Mutations in an antibody Fv modelled against a glutathione S-transferase domain-containing protein

The target is a glutathione S-transferase domain-containing protein: MPKLPHIVHITERSLWEAAREAGTYEVSTRGRTLQEEGFIHFSTREQLPRIAALLYGDYEGPDELVVLVVDPALLGVPVRYDAMPPHGEEFPHVYGPVRVDAVVDVEPWG

The starting Fv has heavy (HC) and light (LC) chains, each numbered sequentially: VH: QVQLVQSGAEVKKPGASVKVSCKASGYTFTSFRIHWVRQAPGQGLEWMGYIDPLTGRTKYNEKFKGKATMTSDTSASTAYMELSSLRSDDTAVYYCARTSLLQLKLDYWGQGTTVTVSS VL: DIVMTQSPSTLSASVGDRVTITCKASQSIEKLLAWYQQKPGKAPKLLISDASNLLSGVPSRFSGSGSGTEFTLTISSLQPDDFATYFCQQALRLPITFGQGTKLEIK

In silico complex, binder last:
């Protein structure tokens, strides 16, 4: 049975903990929200190490960084693989809040 | 129609400071990082750092820490770079250029600002 | 830091010639390489991203290839507008680094 691959999102542990209490996760990238961007940036597992370095390479705490592992079938909102301007590598973009139930694992980063 | 327009040429004496501006138009300013790249006379391109205009977060090339300060004003869609304690070897053309957040491709560039430091 | 080395530093050629400029990275950058064209007194212009993808409006006589550590920019039939300096740039990670440039001159 074909399955959609899991998609991943690196974030600060405190932001994930707040989302668990609220029921949804709505942070797009470091310091940017779903409302500001119109979608939440995700990556594939293969893309994640480079993207983590770009987003968090200078990160000095205080939180630990965690990786949210999401099953796209559980999201209930559109997922599209899009390239940012000008073109090139496509990333999974999640067009709506991430239900905490769609997060099937949370892994430490680093 | 994406455009980055930089402030005009500057002539400064050693020890002075200069602040170069980069006004963006034709796109959502806060959705892209602004990078600064210098080119000394007859030389290649050298990356200096970037600012994320939404968050104010900066990253500097180690070589330019303490020399360059990058800021932005989102209400004016303008990024700034200030160079302090100018020396003659700071004479160069300074470019601003943009990338999307998850890419390091400099797809649009300002026209450049020539800074000349002479006694 | 990833060091980018271009060759040749200067290339003399005539209109109609086929030319190739090479760029070598000190470690694998996958396909994350950009090429820029710079004419005197002007800002660099992005021509090619991801080693081989031409930006909109770039003439089809330009092409790029390579992956890993070795990359080429080819102009299949030089036009007068193509005499400029060309830079490669690795787009894998910070700090951004450029090749030293290749000046393409009229012979």
């Amino acid at each position: 049975m074909p399955k959609l691959p899991h998609i991943v999102h690196i974030t600060e542990r405190s932001l994930w903990e707040a989302a668990r209490e609220a029921g949804t996760y709505e942070v797009s990238t470091r310091g940017r929200t779903l409302q500001e961007e119109g979608f939440i940036h995700f990556s594939t597992r293969e893309q994640l190490p480079r993207i983590a370095a770009l987003l968090y390479g200078d990160y000095e705490g205080p939180d630990e960084l965690v990786v949210l592992v999401v099953d796209p079938a559980l999201l209930g909102v559109p997922v599209r693989y899009d390239a940012m301007p000008p073109h090139g590598e496509e990333f999974p973009h999640v067009y709506g809040p991430v239900r905490v139930d769609a997060v099937v694992d949370v892994e430490p980063w680093g | 129609q994406v455009q980055l327009v930089q402030s005009g040429a500057e002539v400064k004496k050693p020890g002075a400071s200069v602040k170069v501006s980069c006004k963006a138009s034709g796109y959502t300013f806060t959705s892209f990082r602004i990078h600064w790249v210098r080119q000394a006379p007859g030389q290649g391109l050298e990356w200096m750092g970037y600012i994320d205009p939404l968050t104010g977060r900066t990253k500097y090339n180690e070589k330019f820490k303490g020399k360059a300060t990058m800021t932005s004003d989102t209400s004016a869609s303008t990024a700034y770079m200030e160079l302090s304690s100018l020396r003659s070897d700071d004479t160069a053309v300074y470019y601003c250029a943009r990338t999307s957040l998850l890419q390091l491709k400099l797809d649009y560039w300002g026209q450049g600002t020539t800074v000349t430091v002479s006694s | 830091d990833i060091v980018m080395t271009q060759s040749p530093s200067t290339l003399s050629a005539s209109v109609g010639d086929r030319v190739t400029i090479t760029c070598k990275a000190s470690q694998s950058i996958e396909k994350l390489l950009a090429w820029y064209q710079q004419k005197p007194g002007k800002a660099p212009k992005l021509l090619i991203s991801d080693a081989s993808n031409l930006l909109s409006g770039v003439p089809s006589r330009f092409s790029g290839s390579g992956s890993g550590t070795e990359f080429t920019l080819t102009i299949s039939s030089l036009q007068p507008d193509d005499f400029a300096t060309y830079f490669c740039q690795q787009a894998l990670r910070l700090p951004i680094t450029f090749g030293q440039g290749t000046k393409l001159e009229i012979k």

All structures and binding outcomes here are computational predictions rather than measurements, and remain to be tested experimentally.

Candidate 1 combines HC D52P, HC L104I and LC L92K. In the starting baseline, HC Asp52 forms a salt bridge with target Arg32, HC Leu104 rests against target Leu54, and LC Leu92 grazes target Arg50. The candidate ranks far worse. No reliable binding mode emerges, possibly in part because proline cannot pair with arginine.

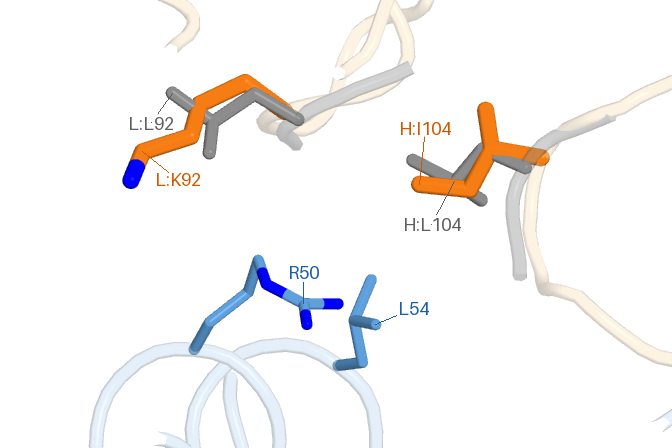
LC L92K and HC L104I overlaid on the baseline pose near target Arg50 and Leu54, with old side chains gray, new ones orange and target residues blue. Each close-up shows one of several predicted models, with close polar atoms joined by dashes; a bond that most other predictions lack is treated as absent in the text.

Candidate 2 carries HC D52Y, HC L54M and LC S49Q. HC Asp52 pairs with target Arg32, HC Leu54 lies against target Arg32 and Glu36, and framework LC Ser49 skims target His87. Predicted affinity decreases sharply. The pose is uncertain, but losing the aspartate's charge is again a plausible cause.

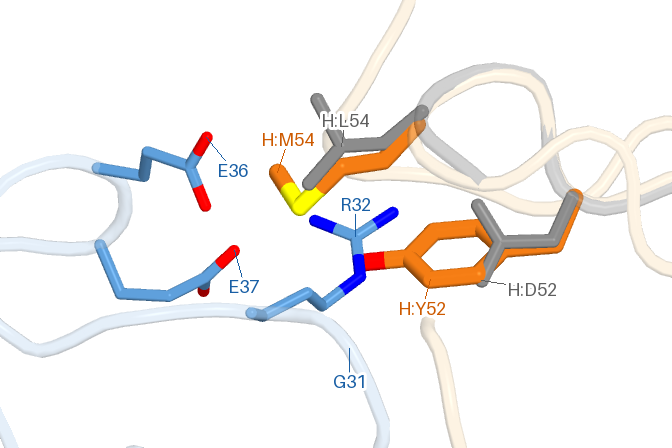
HC L54M and D52Y overlaid on the baseline pose near target Arg32 and Glu36.

Candidate 3 makes only LC S49R, at the serine beside target His87. This is computed to be highly unfavorable. No dependable pose results, suggesting that a long side chain fits poorly next to this target loop.

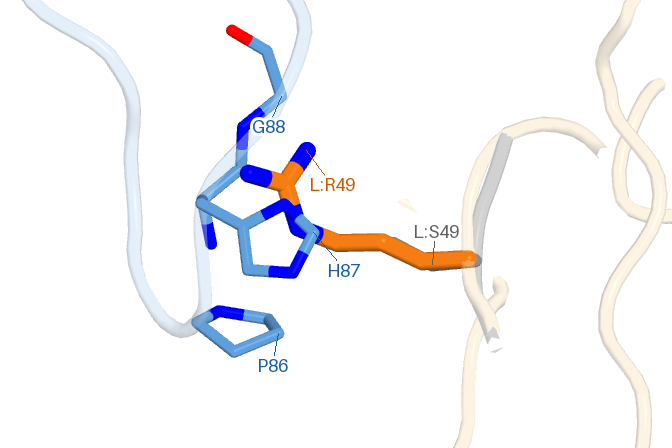
LC S49R overlaid on the baseline pose near target Pro86, His87 and Gly88.

Candidate 4 introduces HC R57D, S100Y and Q103L with LC L54Q. HC Arg57 adjoins the like-charged target Arg30, HC Ser100 and Gln103 hydrogen-bond to the backbone of the target's Met84–His87 loop, and LC Leu54 makes no consistent contact. By the model, binding is much less likely. The structure is unresolved, though disrupted backbone bonds could contribute.

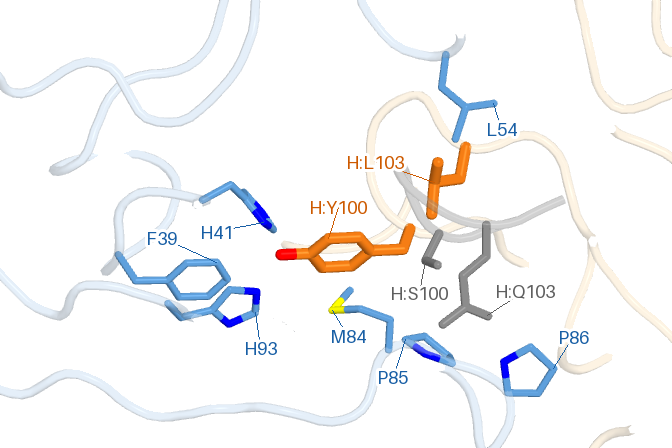
HC S100Y and Q103L with target Met84, Pro85 and Pro86.

Candidate 5 has HC R98I, L101I, Q103V and D107I. The original residues respectively graze target Pro85, contact target Arg32, bond to the target loop's backbone and lean on target Pro86. It ranks worse. Removing three polar side chains may matter, but no trustworthy pose shows how.

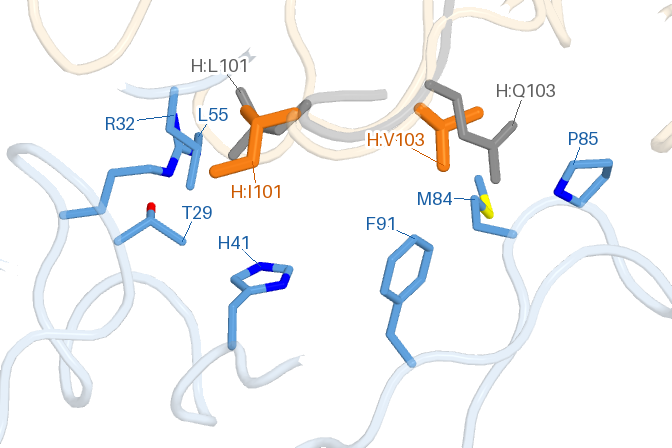
HC L101I and Q103V with target Arg32, Met84 and Pro85.

Candidate 6 joins HC S31G and D107N to LC S49D. HC Ser31 brushes target Arg32, HC Asp107 contacts target Pro86, and LC Ser49 borders target His87. A large decrease in predicted affinity follows, with no settled pose. Acidic, basic and neutral replacements of LC Ser49 have now all accompanied losses, hinting at size rather than charge.

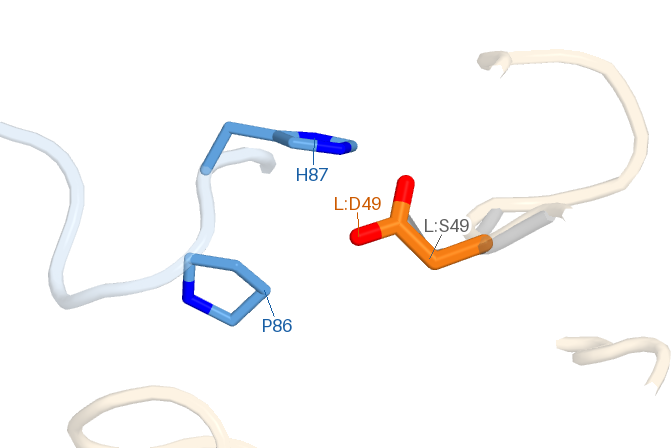
LC S49D overlaid on the baseline pose near target Pro86 and His87.

Candidate 7 comprises HC L101Y, HC L104R and LC D50E. The two leucines contact target Arg32 and Leu54 respectively, while LC Asp50 lightly meets target His87–Glu89. It ranks far worse and cannot be placed reliably. A charge against the hydrophobic target Leu54 is one possible liability.

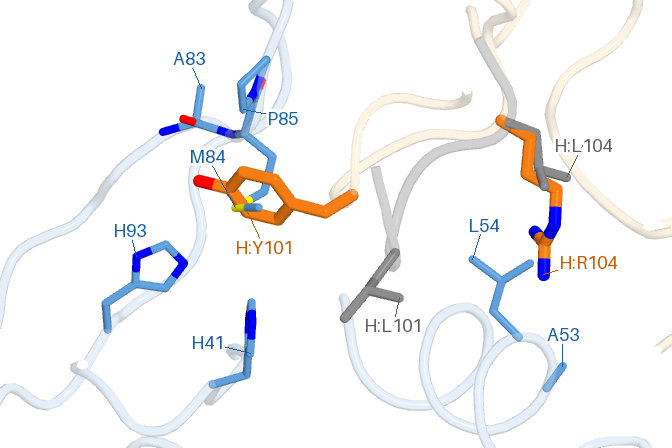
HC L101Y and L104R overlaid on the baseline pose near target His41, Leu54 and Met84.

Candidate 8 brings HC S31W, L101N and L102Y with LC L55S. HC Ser31 and Leu101 neighbor target Arg32, HC Leu102 nestles among target His41, Ile51 and Leu55, and LC Leu55 lacks a regular partner. The set is computed to be strongly unfavorable. Its pose is undetermined, although more polar residues could disturb the hydrophobic packing.

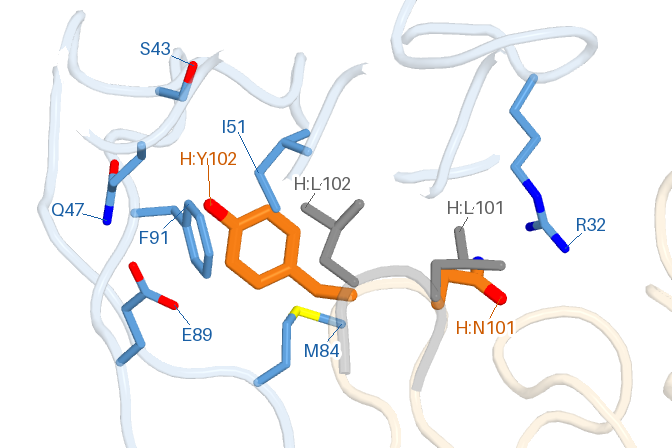
HC L102Y and L101N overlaid on the baseline pose near target Arg32, Ile51 and Met84.

Candidate 9 makes only LC L32Y, at a leucine lying against target Arg50. Predicted affinity increases, and this becomes the baseline. The tyrosine contacts and hydrogen-bonds to both target Arg50 and Glu89. Its ring probably preserves the packing while its hydroxyl engages charged groups that leucine cannot.

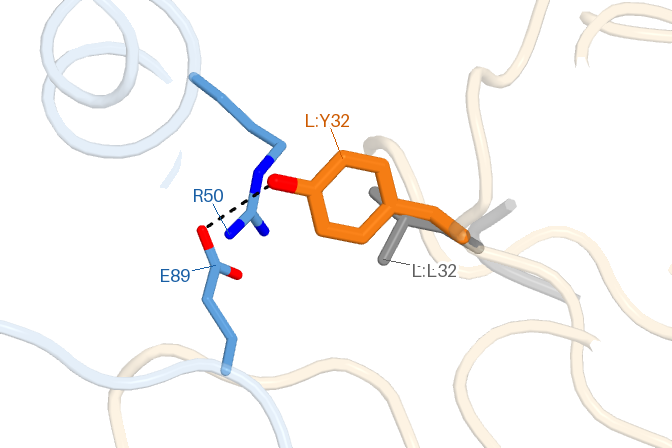
LC L32Y with target Arg50 and Glu89.

Candidate 10 adds HC L54K, L101I and Q103N with LC L94Y. Beforehand, HC Leu54 contacts target Arg32 and Glu36, HC Leu101 meets target Thr29 and Arg32, HC Gln103 bonds to the target Met84 backbone, and LC Leu94 has no stable contact. It ranks better, and all four mutations are kept.

HC Lys54 retains the packing and adds a salt bridge to target Glu36, HC Ile101 stays against target Arg32, HC Asn103 bonds to the target Pro85 backbone, and LC Tyr94 reaches target Leu54. Target Arg50 exchanges its hydrogen bond to LC Tyr32 for bonds to the LC Ala91 and Leu92 backbone. The charge pair and broader packing may both help, but no mutation is isolated.

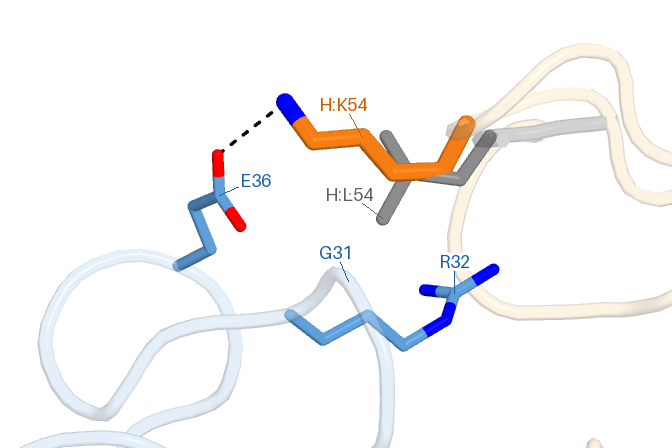
HC L54K with target Gly31, Arg32 and Glu36.

Candidate 11 combines HC K105R with the reversions HC I101L and LC Y32L. HC Lys105 contacts target Pro86, HC Ile101 meets target Arg32, and LC Tyr32 spans target Arg50 and Glu89. The model finds it far less likely to bind. The leucines keep their arginine contacts, but the bond to target Glu89 disappears, HC Arg105 only skims the target loop, and HC Phe32 and Ser100 lose interactions with target Pro85. Removing the tyrosine probably explains part of the decline.

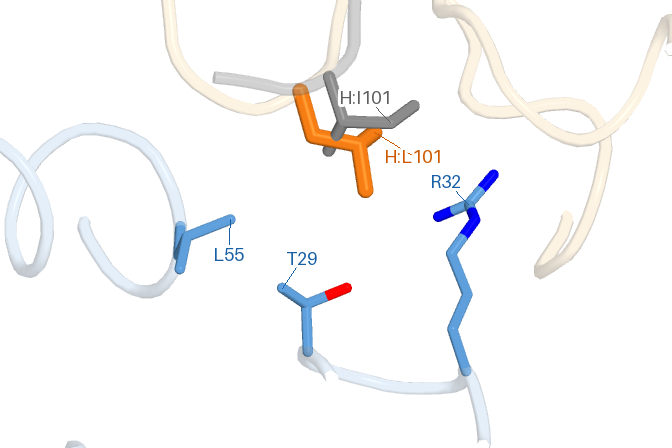
HC I101L with target Thr29, Arg32 and Leu55.

Candidate 12 carries HC R33L, LC K31S and LC R93Q. Both arginines graze target Leu54, and the lysine grazes target Glu89. The combination is computed to be favorable and becomes the baseline. Only LC Gln93 retains its faint contact, so the contacts do not explain the gain. Less positive charge facing an arginine-bearing surface might contribute.

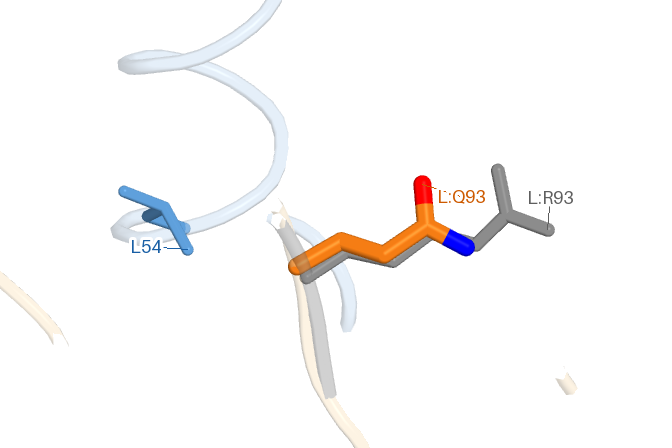
LC R93Q with target Leu54.

Candidate 13 introduces HC R57Q, LC L55F and LC A91D. HC Arg57, still near target Arg30, now pairs with target Asp58, while LC Leu55 contacts target His87 and the LC Ala91 backbone bonds to target Arg50. Predicted affinity decreases. HC Gln57 hydrogen-bonds to target Arg30, HC Lys59 takes over target Asp58, and LC Asp91 keeps the backbone bond. However, LC Phe55 leaves target His87, and HC packing against target Gly31, Glu36 and Pro85 is lost, which may outweigh the new bonds.

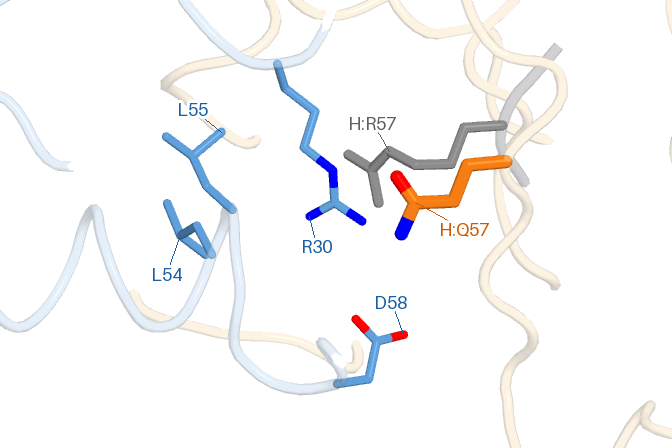
HC R57Q with target Arg30 and Asp58.

Candidate 14 makes only LC N53S, at an asparagine touching target His87. The ranking is essentially unchanged, and the baseline stands. Serine gives up the contact, which therefore appears dispensable.

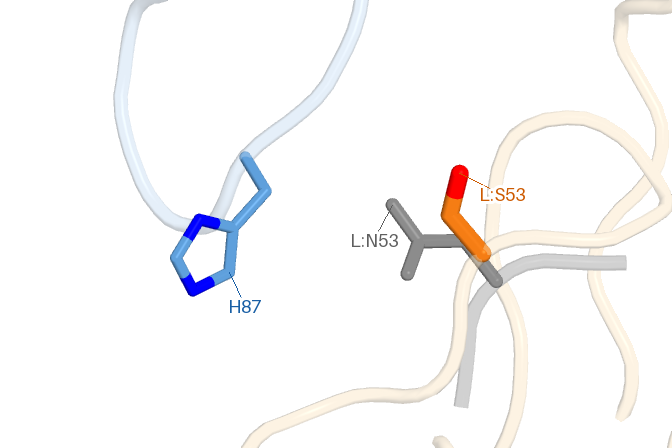
LC N53S with target His87.

Candidate 15 has HC R57T, I101L and D107Y, at residues engaging target Asp58, Arg32 and Pro86 respectively. It ranks far worse. Without a credible pose, the lost salt bridge and extra bulk beside target Pro86 remain only possible causes.

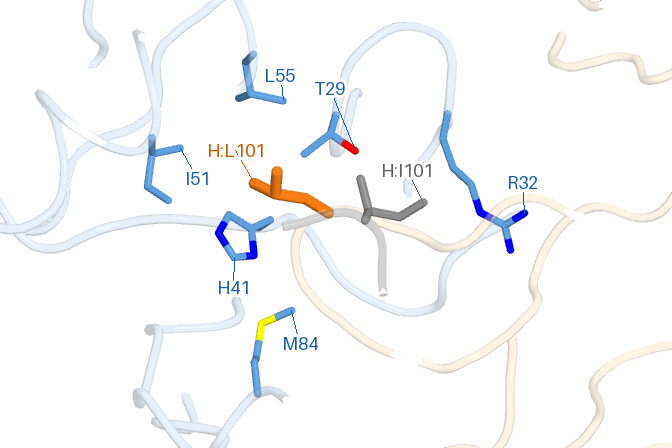
HC I101L with target Thr29, Arg32 and Leu55.

Candidate 16 groups HC I101L, L102Y and D107P with LC L55W. The original residues contact, in order, target Arg32, the target's His41/Ile51/Leu55 patch, target Pro86 and target His87. Binding is less likely, by the model. HC Leu101 adds target Leu55, and HC Tyr102 hydrogen-bonds to target Thr29 but leaves target Ile51. HC Pro107 disengages, LC Trp55 shifts to target Pro85, and HC Phe32 and Ser100 lose packing against that loop. The new contacts apparently fail to repay these losses.

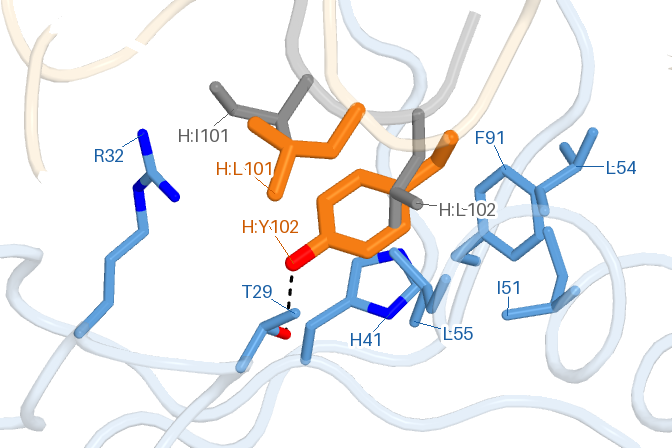
HC L102Y and I101L with target Thr29, His41, Ile51 and Leu55.

Candidate 17 combines HC D52Y, LC Y32Q and LC S49Y. HC Asp52 pairs with target Arg32, LC Tyr32 engages target Arg50 and Glu89, and LC Ser49 skims target His87. Predicted affinity decreases steeply. The pose is unclear, but the outcome agrees with earlier losses involving each position.

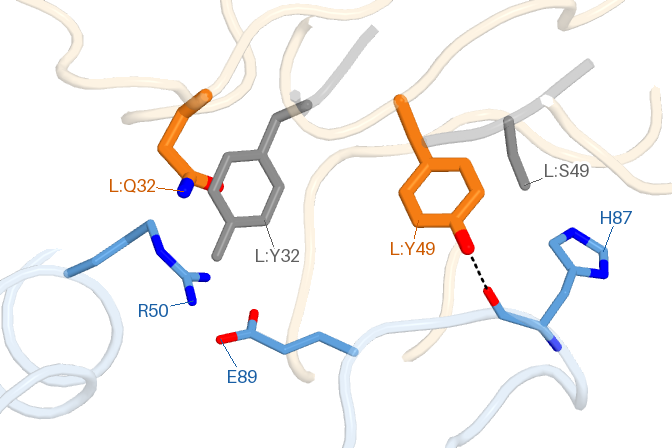
LC Y32Q and S49Y with target Arg50, His87 and Glu89.

Candidate 18 makes only HC G56D, at a glycine without a persistent target contact. It is computed to be roughly neutral and is not retained. The aspartate also finds no partner, which likely explains this.

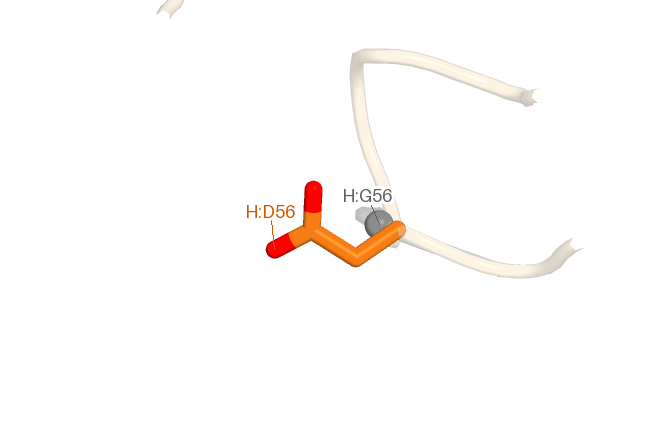
HC G56D, with no target residue near enough to draw.

The best design is candidate 12, which ranks far better than the start and carries HC R33L, L54K, L101I and Q103N with LC K31S, L32Y, R93Q and L94Y: VH: QVQLVQSGAEVKKPGASVKVSCKASGYTFTSFLIHWVRQAPGQGLEWMGYIDPKTGRTKYNEKFKGKATMTSDTSASTAYMELSSLRSDDTAVYYCARTSILNLKLDYWGQGTTVTVSS VL: DIVMTQSPSTLSASVGDRVTITCKASQSIESYLAWYQQKPGKAPKLLISDASNLLSGVPSRFSGSGSGTEFTLTISSLQPDDFATYFCQQALQYPITFGQGTKLEIK

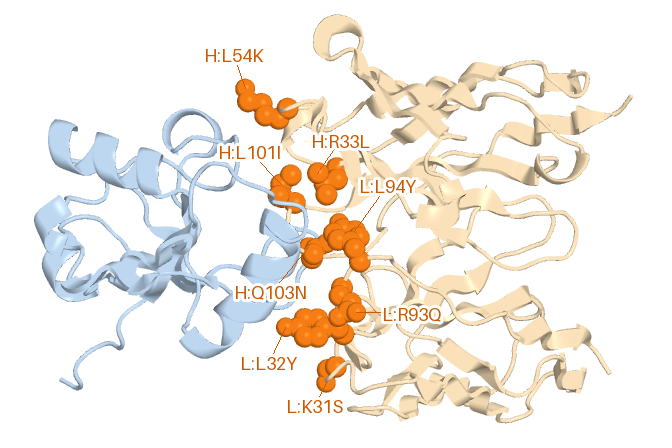
The final complex, with the target pale blue, the binder pale orange and mutated side chains as orange spheres.

Overall, the predictions favor complementary partners for the target's charged residues. Tyrosine at LC 32, against target Arg50 and Glu89, is the only individually supported gain. The best design also pairs an acid at HC 52 with target Arg32, and bases at HC 54 and 57 with target Glu36 and Asp58. Aliphatic HC Leu102 and Leu104 and aromatic LC Tyr94 cover the target's helical Ile51, Leu54 and Leu55, while small, polar HC Ser100 and Asn103 bond to the target Pro85 backbone, with HC Lys105 and Asp107 against target Pro86.

The predictions disfavor arginine, and perhaps any residue larger than serine, at LC 49. On the weaker evidence of combined mutations, they also disfavor replacing HC Asp52 or Asp107, placing tyrosine at HC 102 or a nonpolar residue at HC 103, and retaining the basic HC Arg33, LC Lys31 and LC Arg93, which only graze the target.